The target is a DUF4440 domain-containing protein from Gammaproteobacteria: MHTSLKKKLVELELYLLKADVRVSVQDLDQLIHDDFLEFGGSGISFGKKEVLKQLPREKCPEFSATAFELRHLSCDVAQLVYRATMKKPGEFITRYSLRSSLWRKSQGRWQMIFHQGTPCEPF

The starting design is a 76-residue minibinder: SDEAAVLAAAEADGERVRDLIRDNYPDADIYLAIVYDEEIGDYVAEVEIVYRESGERSISRFYFNPETGHFFEVSL

The site centers on the target's stretch from Glu38 to Phe46. It also takes in a helical face running from Glu50 to Arg57, a loop from Lys88 to Ile93, and strand residues such as Arg95, Arg99, Met112 and His115. The binder meets this surface mainly with its last two strands and its C-terminal tail, residues 73 to 76, with further contacts from its first helix and from Glu39 and Asp42. All structures and outcomes here are computed predictions, untested by experiment.

Each candidate is built on and compared with the best design so far, which I call the working design.

## Candidate 1: Val74→Ile

The predicted effect of Val74→Ile on binding is favorable, and this becomes the working design. In the binder's tail, valine rests against the target's Gln54 and Leu55, whereas isoleucine lies against Phe46 and Leu55. The extra carbon probably fills this hydrophobic patch better, enough to outweigh the loss of a hydrogen bond from binder Ser75 to target Glu38.

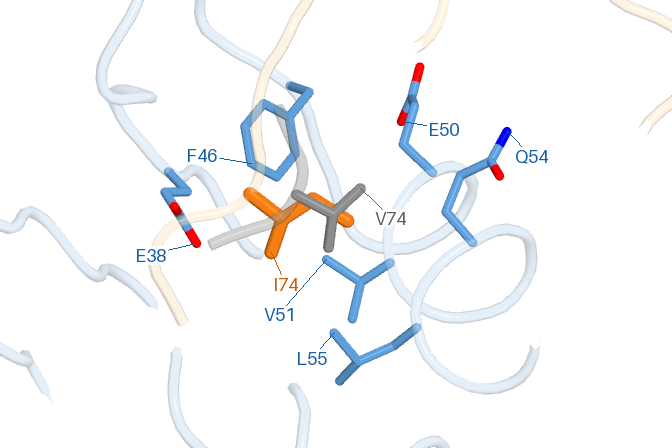
Val74→Ile, with the old side chain in gray, the new one in orange, and target residues including Phe46, Gln54 and Leu55 in blue. The close-ups each come from a single predicted structure, whose polar contacts are dashed; the text counts only contacts that most of the models share.

## Candidate 2: Ser75→Met

In the Ser75→Met variant, the binder's modelled hold on the target is stronger, so the replacement is kept. Both residues hydrogen-bond through their backbone to target Glu38 and Arg99, but methionine also lays its side chain against Gly41 and Arg99. Nearby, backbone hydrogen bonds form from binder Phe71 to target Ser42 and from binder Glu73 to target Gly41. I infer that the added packing helps seat the whole segment.

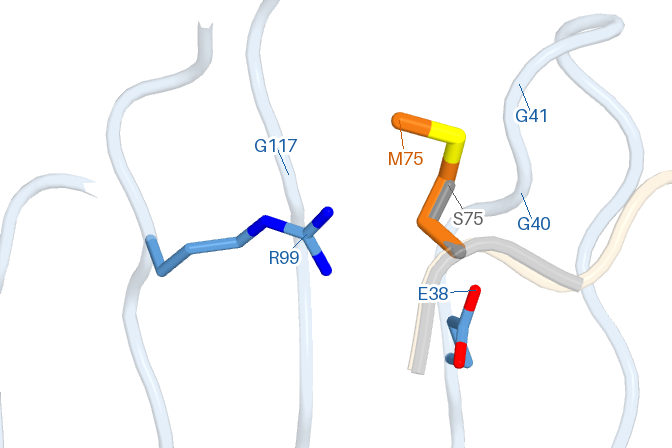
Ser75→Met beside target Glu38, Gly41 and Arg99.

## Candidate 3: Asn65→Glu

If I had to sum up the prediction for Asn65→Glu in a word, it'd be neutral, and the working design stays as it is. Asparagine, on the binder's third strand, hydrogen-bonds to target Glu50. Glutamate trades that bond for a close approach of two negative charges. You might expect a penalty, so its absence suggests that little depends on this contact.

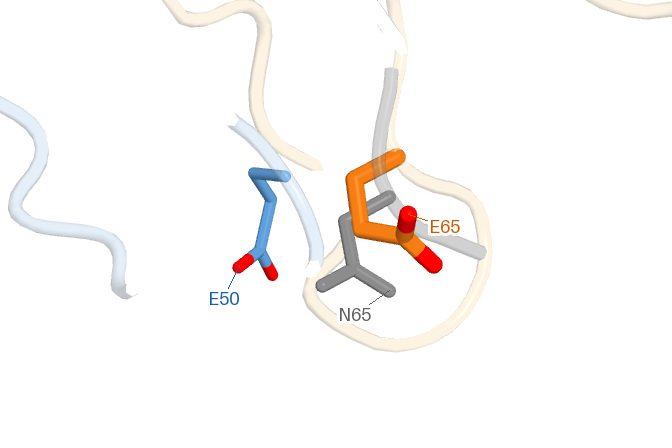
Asn65→Glu beside target Glu50.

## Candidate 4: Ile40→Gly

Ile40→Gly has essentially no computed effect on binding and is not carried forward. Removing this loop side chain gives up contact with target Gln54 and Arg57. In exchange, the glycine backbone hydrogen-bonds to target Lys53, and binder Asp37 forms a salt bridge with target Arg57. The polar gains may offset the lost packing.

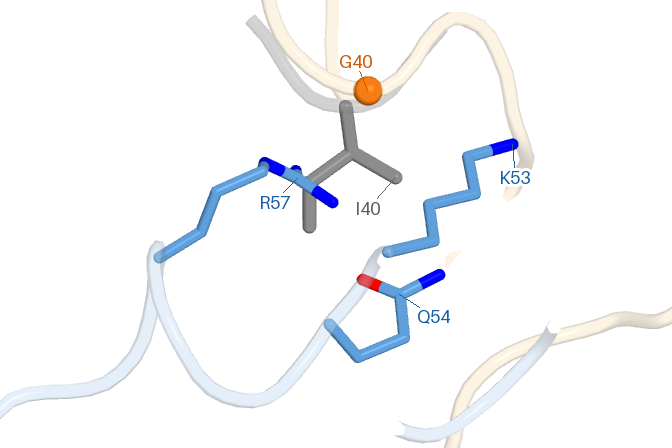
Ile40→Gly with target Lys53, Gln54 and Arg57.

## Candidate 5: Ile59→Val

With Ile59→Val, the binder's predicted grip is about the same, so isoleucine stays. This third-strand residue only grazes target Glu91, while valine makes a main-chain hydrogen bond with the backbone of target Gly90. Such a bond needs no particular side chain, which may be why losing a carbon matters little.

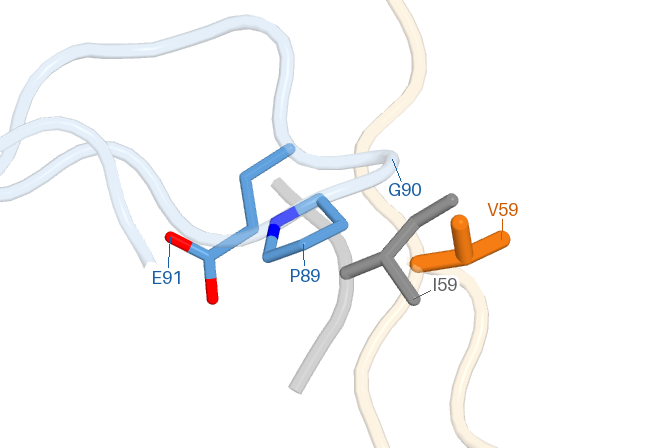
Ile59→Val near target Pro89, Gly90 and Glu91.

## Candidate 6: Phe71→Asp

Put briefly, the prediction for Phe71→Asp is far worse, and phenylalanine is retained. On the binder's fourth strand, Phe71 engages the target through a backbone hydrogen bond to Ser42. With aspartate, the binder can no longer be placed reliably on the target. That backbone contact alone doesn't explain so large an effect; perhaps the ring supports the binder's own fold in a way a small charged group cannot.

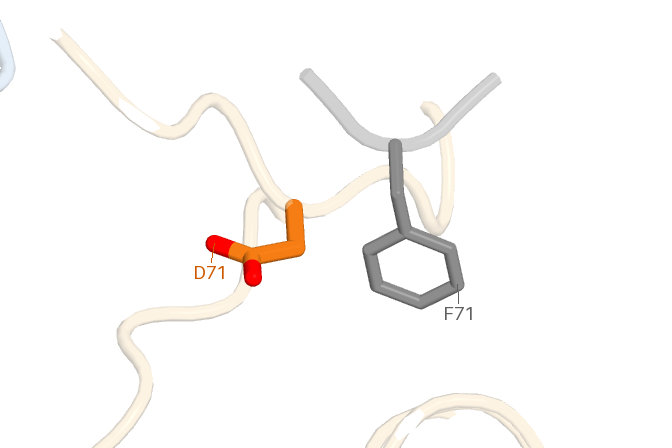
Phe71→Asp, with no target residue near enough to be drawn.

## Candidate 7: Leu76→Ser

The expected effect of Leu76→Ser on binding is strongly unfavorable, and it is set aside. The binder's terminal leucine nestles against target Met112 and His115 while its backbone hydrogen-bonds to Arg22 and Glu38. Serine yields no trustworthy arrangement of the complex, so there are no new contacts to read. Leucine probably acts as a hydrophobic anchor, a job for which serine is too small and polar.

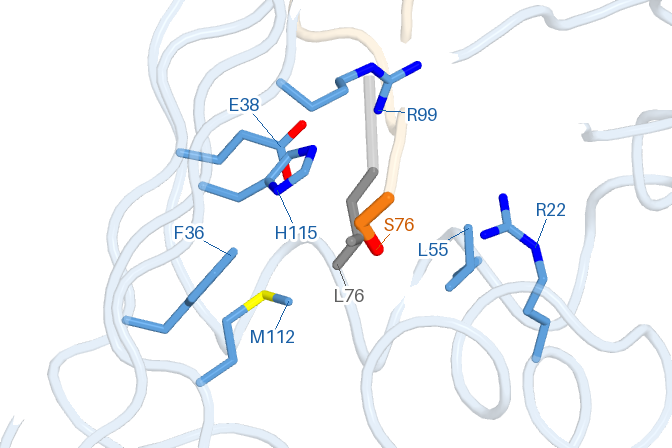
Leu76→Ser among target Arg22, Glu38, Met112 and His115.

## Candidate 8: Arg57→His/Ser58→Thr

In the Arg57→His/Ser58→Thr variant, the computed hold is essentially unchanged, and neither replacement is kept. On the binder's third strand, Arg57 just brushes target Ile93, whereas histidine leans on Phe92. Binder Ser58 touches target Ile93, whereas threonine contacts and hydrogen-bonds to Glu91. The pair seems to exchange one set of contacts on this target loop for a comparable one.

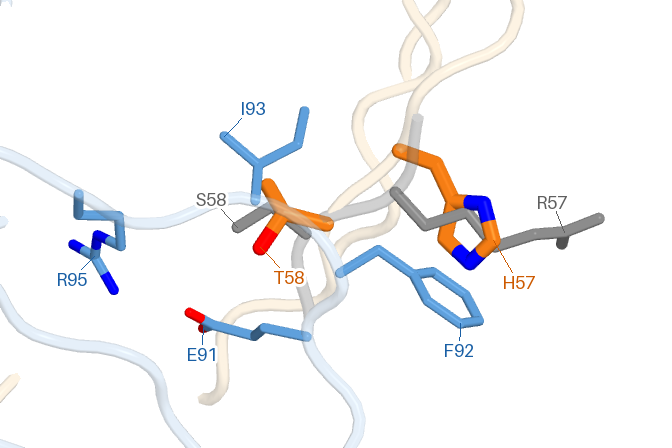
Arg57→His/Ser58→Thr alongside target Glu91, Phe92 and Ile93.

## Candidate 9: Arg16→Glu/Met75→Gln

In a word, the forecast for Arg16→Glu/Met75→Gln is worse, so the working design stands. Arg16, on the binder's first helix, hydrogen-bonds to the backbone of target Ser42 and lies against Ile44; glutamate makes no lasting contact. In the tail, glutamine keeps methionine's backbone bonds but trades packing against target Arg99 for packing and a hydrogen bond at Gly117. The bond from binder Phe71 to target Ser42 also goes. Either replacement, or both, could be responsible.

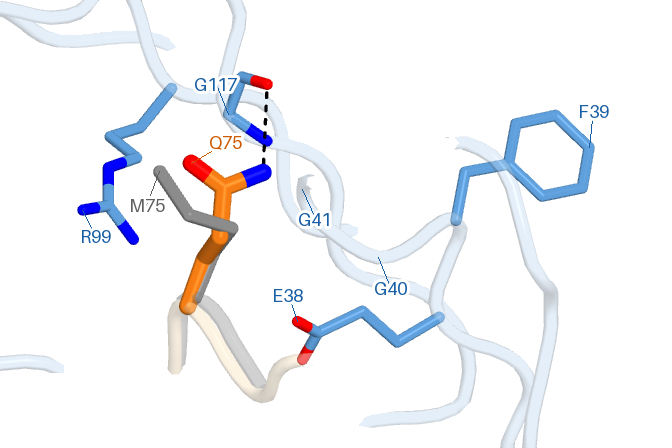
Met75→Gln with target Glu38, Gly41, Arg99 and Gly117.

## Candidate 10: Asn24→Arg

Asn24→Arg has a favorable predicted effect on binding and joins the working design. The asparagine, on the binder's first helix, has no consistent partner, while arginine comes close to target Arg95, another positive charge. That pairing doesn't explain a gain. The benefit may be indirect, since binder Ser58 now touches target Glu91 and binder Tyr63 settles against target Glu58.

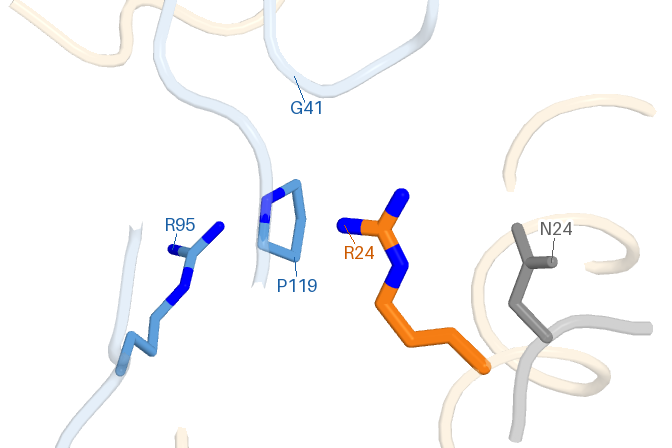
Asn24→Arg near target Gly41, Arg95 and Pro119.

## Candidate 11: Glu73→Phe

With Glu73→Phe, the binder is predicted to hold the target more firmly, and the replacement is carried forward. This tail position loses its salt bridge to target Arg95 but keeps its backbone bond and packing at Gly41. The ring also spreads across target Ser42, Met86, Lys88 and Arg95. Elsewhere, binder Ser60 gains a hydrogen bond to target Arg95 and binder Met75 reaches target Gly117, though binder Tyr63 loses its packing against target Glu58. Lysine and arginine have long aliphatic stems, so an uncharged partner may suit this spot despite its positive charge.

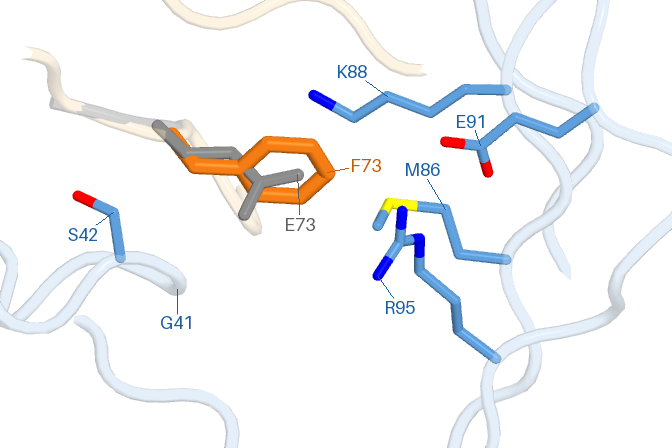
Glu73→Phe among target Gly41, Ser42, Met86, Lys88 and Arg95.

## Candidate 12: Ser58→Ala/Met75→Asp

My one-word summary of the modelled result for Ser58→Ala/Met75→Asp is worse, and both are dropped. Alanine still touches target Ile93 but loses serine's contact with Glu91 and its hydrogen bonds to the backbone of Phe92 and Ile93. Aspartate keeps the tail's backbone bonds and adds a hydrogen bond to target Gly41, yet it gives up methionine's packing and puts a negative charge beside target Glu38. Both changes look costly, and this candidate cannot separate them.

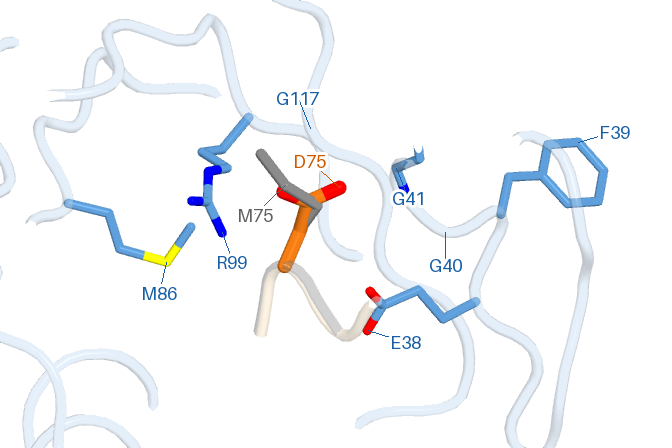
Met75→Asp beside target Glu38, Gly41, Met86 and Arg99.

## Candidate 13: Arg57→Leu

The computed effect of Arg57→Leu on binding is negligible, so arginine remains. It only skims target Gly90 and Phe92, and leucine likewise hardly reaches Phe92. Together with the earlier histidine, this suggests a peripheral position that tolerates quite different side chains.

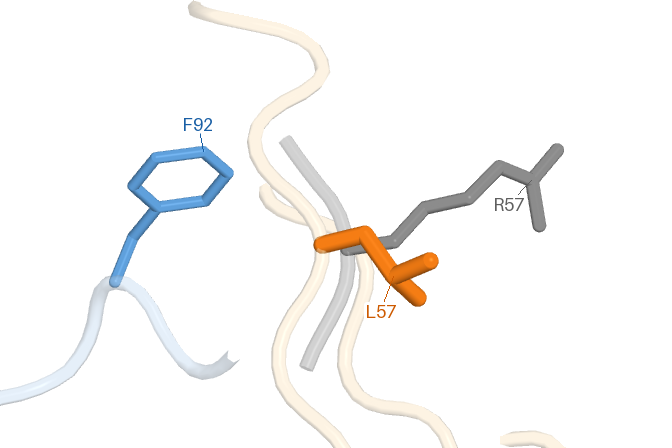
Arg57→Leu near target Phe92.

## Candidate 14: Ser58→Leu

In the Ser58→Leu variant, the predicted hold is weaker, and serine stays. Leucine keeps contact with target Ile93 but loses Glu91 and has no hydroxyl to offer the backbone of Phe92 and Ile93. Binder Tyr25 also loses touch with target Ile93, and binder Arg24 no longer sits close to target Arg95. A small hydroxyl-bearing residue seems to suit this loop, consistent with the paired candidates containing threonine and alanine.

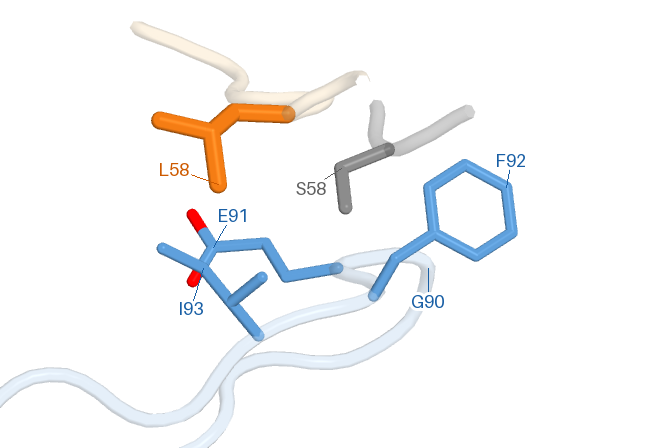
Ser58→Leu alongside target Glu91, Phe92 and Ile93.

## Candidate 15: Ile49→Ala/Tyr51→Asp

Summed up in a word, the prediction for Ile49→Ala/Tyr51→Asp is better, and both enter the working design. On the binder's second strand, Tyr51 rests on target Ile93 and Ile49 just grazes it. Neither new residue keeps a stable contact with the target, so the contacts don't account for the gain, and I can't credit either replacement alone.

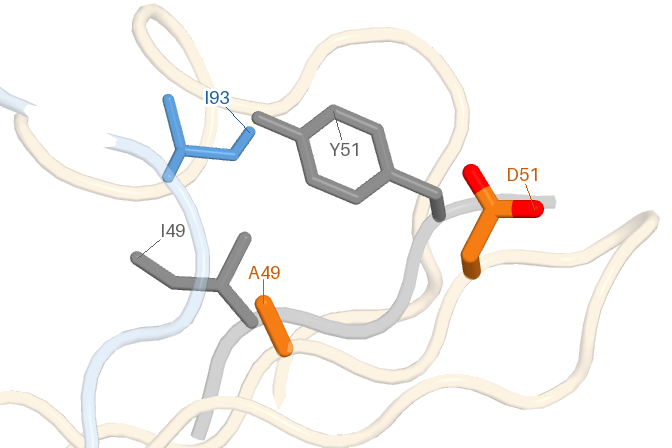
Ile49→Ala/Tyr51→Asp near target Ile93.

## Candidate 16: Phe73→Gln

Phe73→Gln makes no appreciable difference to predicted binding, and phenylalanine is retained. Glutamine keeps the backbone bond to target Gly41 and the packing against Gly41 and Lys88. It gives up target Ser42 and Met86 but hydrogen-bonds to Arg95. An aromatic ring thus appears optional: what these two residues share, and the earlier glutamate lacks, is a neutral side chain.

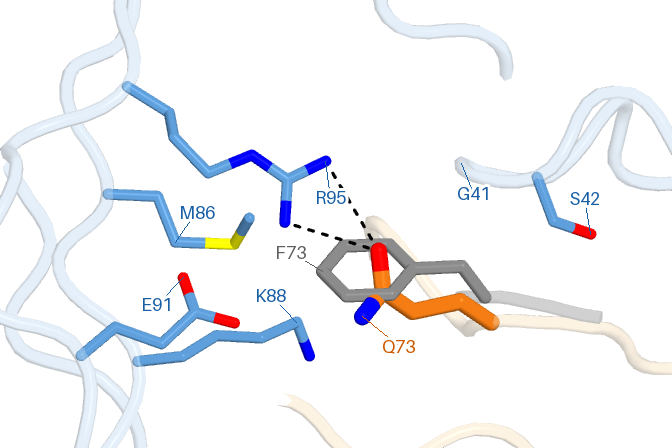
Phe73→Gln among target Gly41, Met86, Lys88 and Arg95.

## Candidate 17: Asn65→Ser

With Asn65→Ser, the modelled hold is about the same, and asparagine stays. The shorter serine loses the hydrogen bond to target Glu50 and finds no regular partner. As with glutamate at this position, the result suggests that the bond is dispensable.

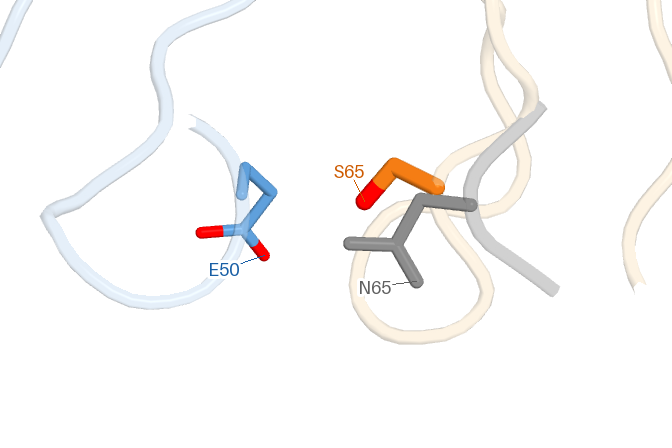
Asn65→Ser beside target Glu50.

## The final design and what the target wants

The best design overall is candidate 15: SDEAAVLAAAEADGERVRDLIRDRYPDADIYLAIVYDEEIGDYVAEVEAVDRESGERSISRFYFNPETGHFFFIML

It carries Asn24→Arg/Ile49→Ala/Tyr51→Asp/Glu73→Phe/Val74→Ile/Ser75→Met. It ranks far above the start, and its interface is predicted with confidence.

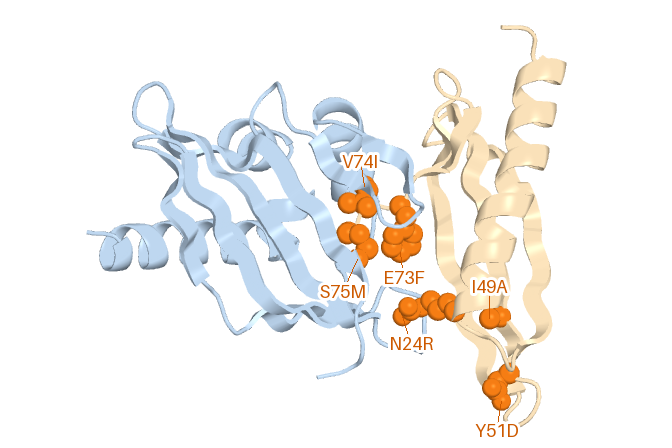
The whole final complex, with the target in pale blue, the binder in pale orange and the side chains that differ from the start as orange spheres.

The predictions favor a binder whose tail hydrogen-bonds through its backbone to target Arg22, Glu38, Gly41 and Arg99, with sizeable uncharged side chains packed around those bonds. That means phenylalanine or glutamine at 73, isoleucine at 74 against target Phe46 and Leu55, methionine at 75 against target Gly41 and Arg99, and leucine at 76 against target Met112 and His115. Just before the tail, they favor keeping binder Phe71. Its neighbor Phe72 covers target Ile44 and Phe46, though it is never varied.

Away from the tail, they favor a small hydroxyl-bearing residue at binder position 58, facing the target's Glu91 to Ile93. Binder Arg24 and the Ala49/Asp51 pair are also preferred, for less evident reasons, while positions 40, 57, 59 and 65 tolerate the replacements tried.

The changes they most disfavor in the binder are aspartate at 71 and serine at 76, followed by leucine at 58 and the pairs Arg16→Glu/Met75→Gln and Ser58→Ala/Met75→Asp.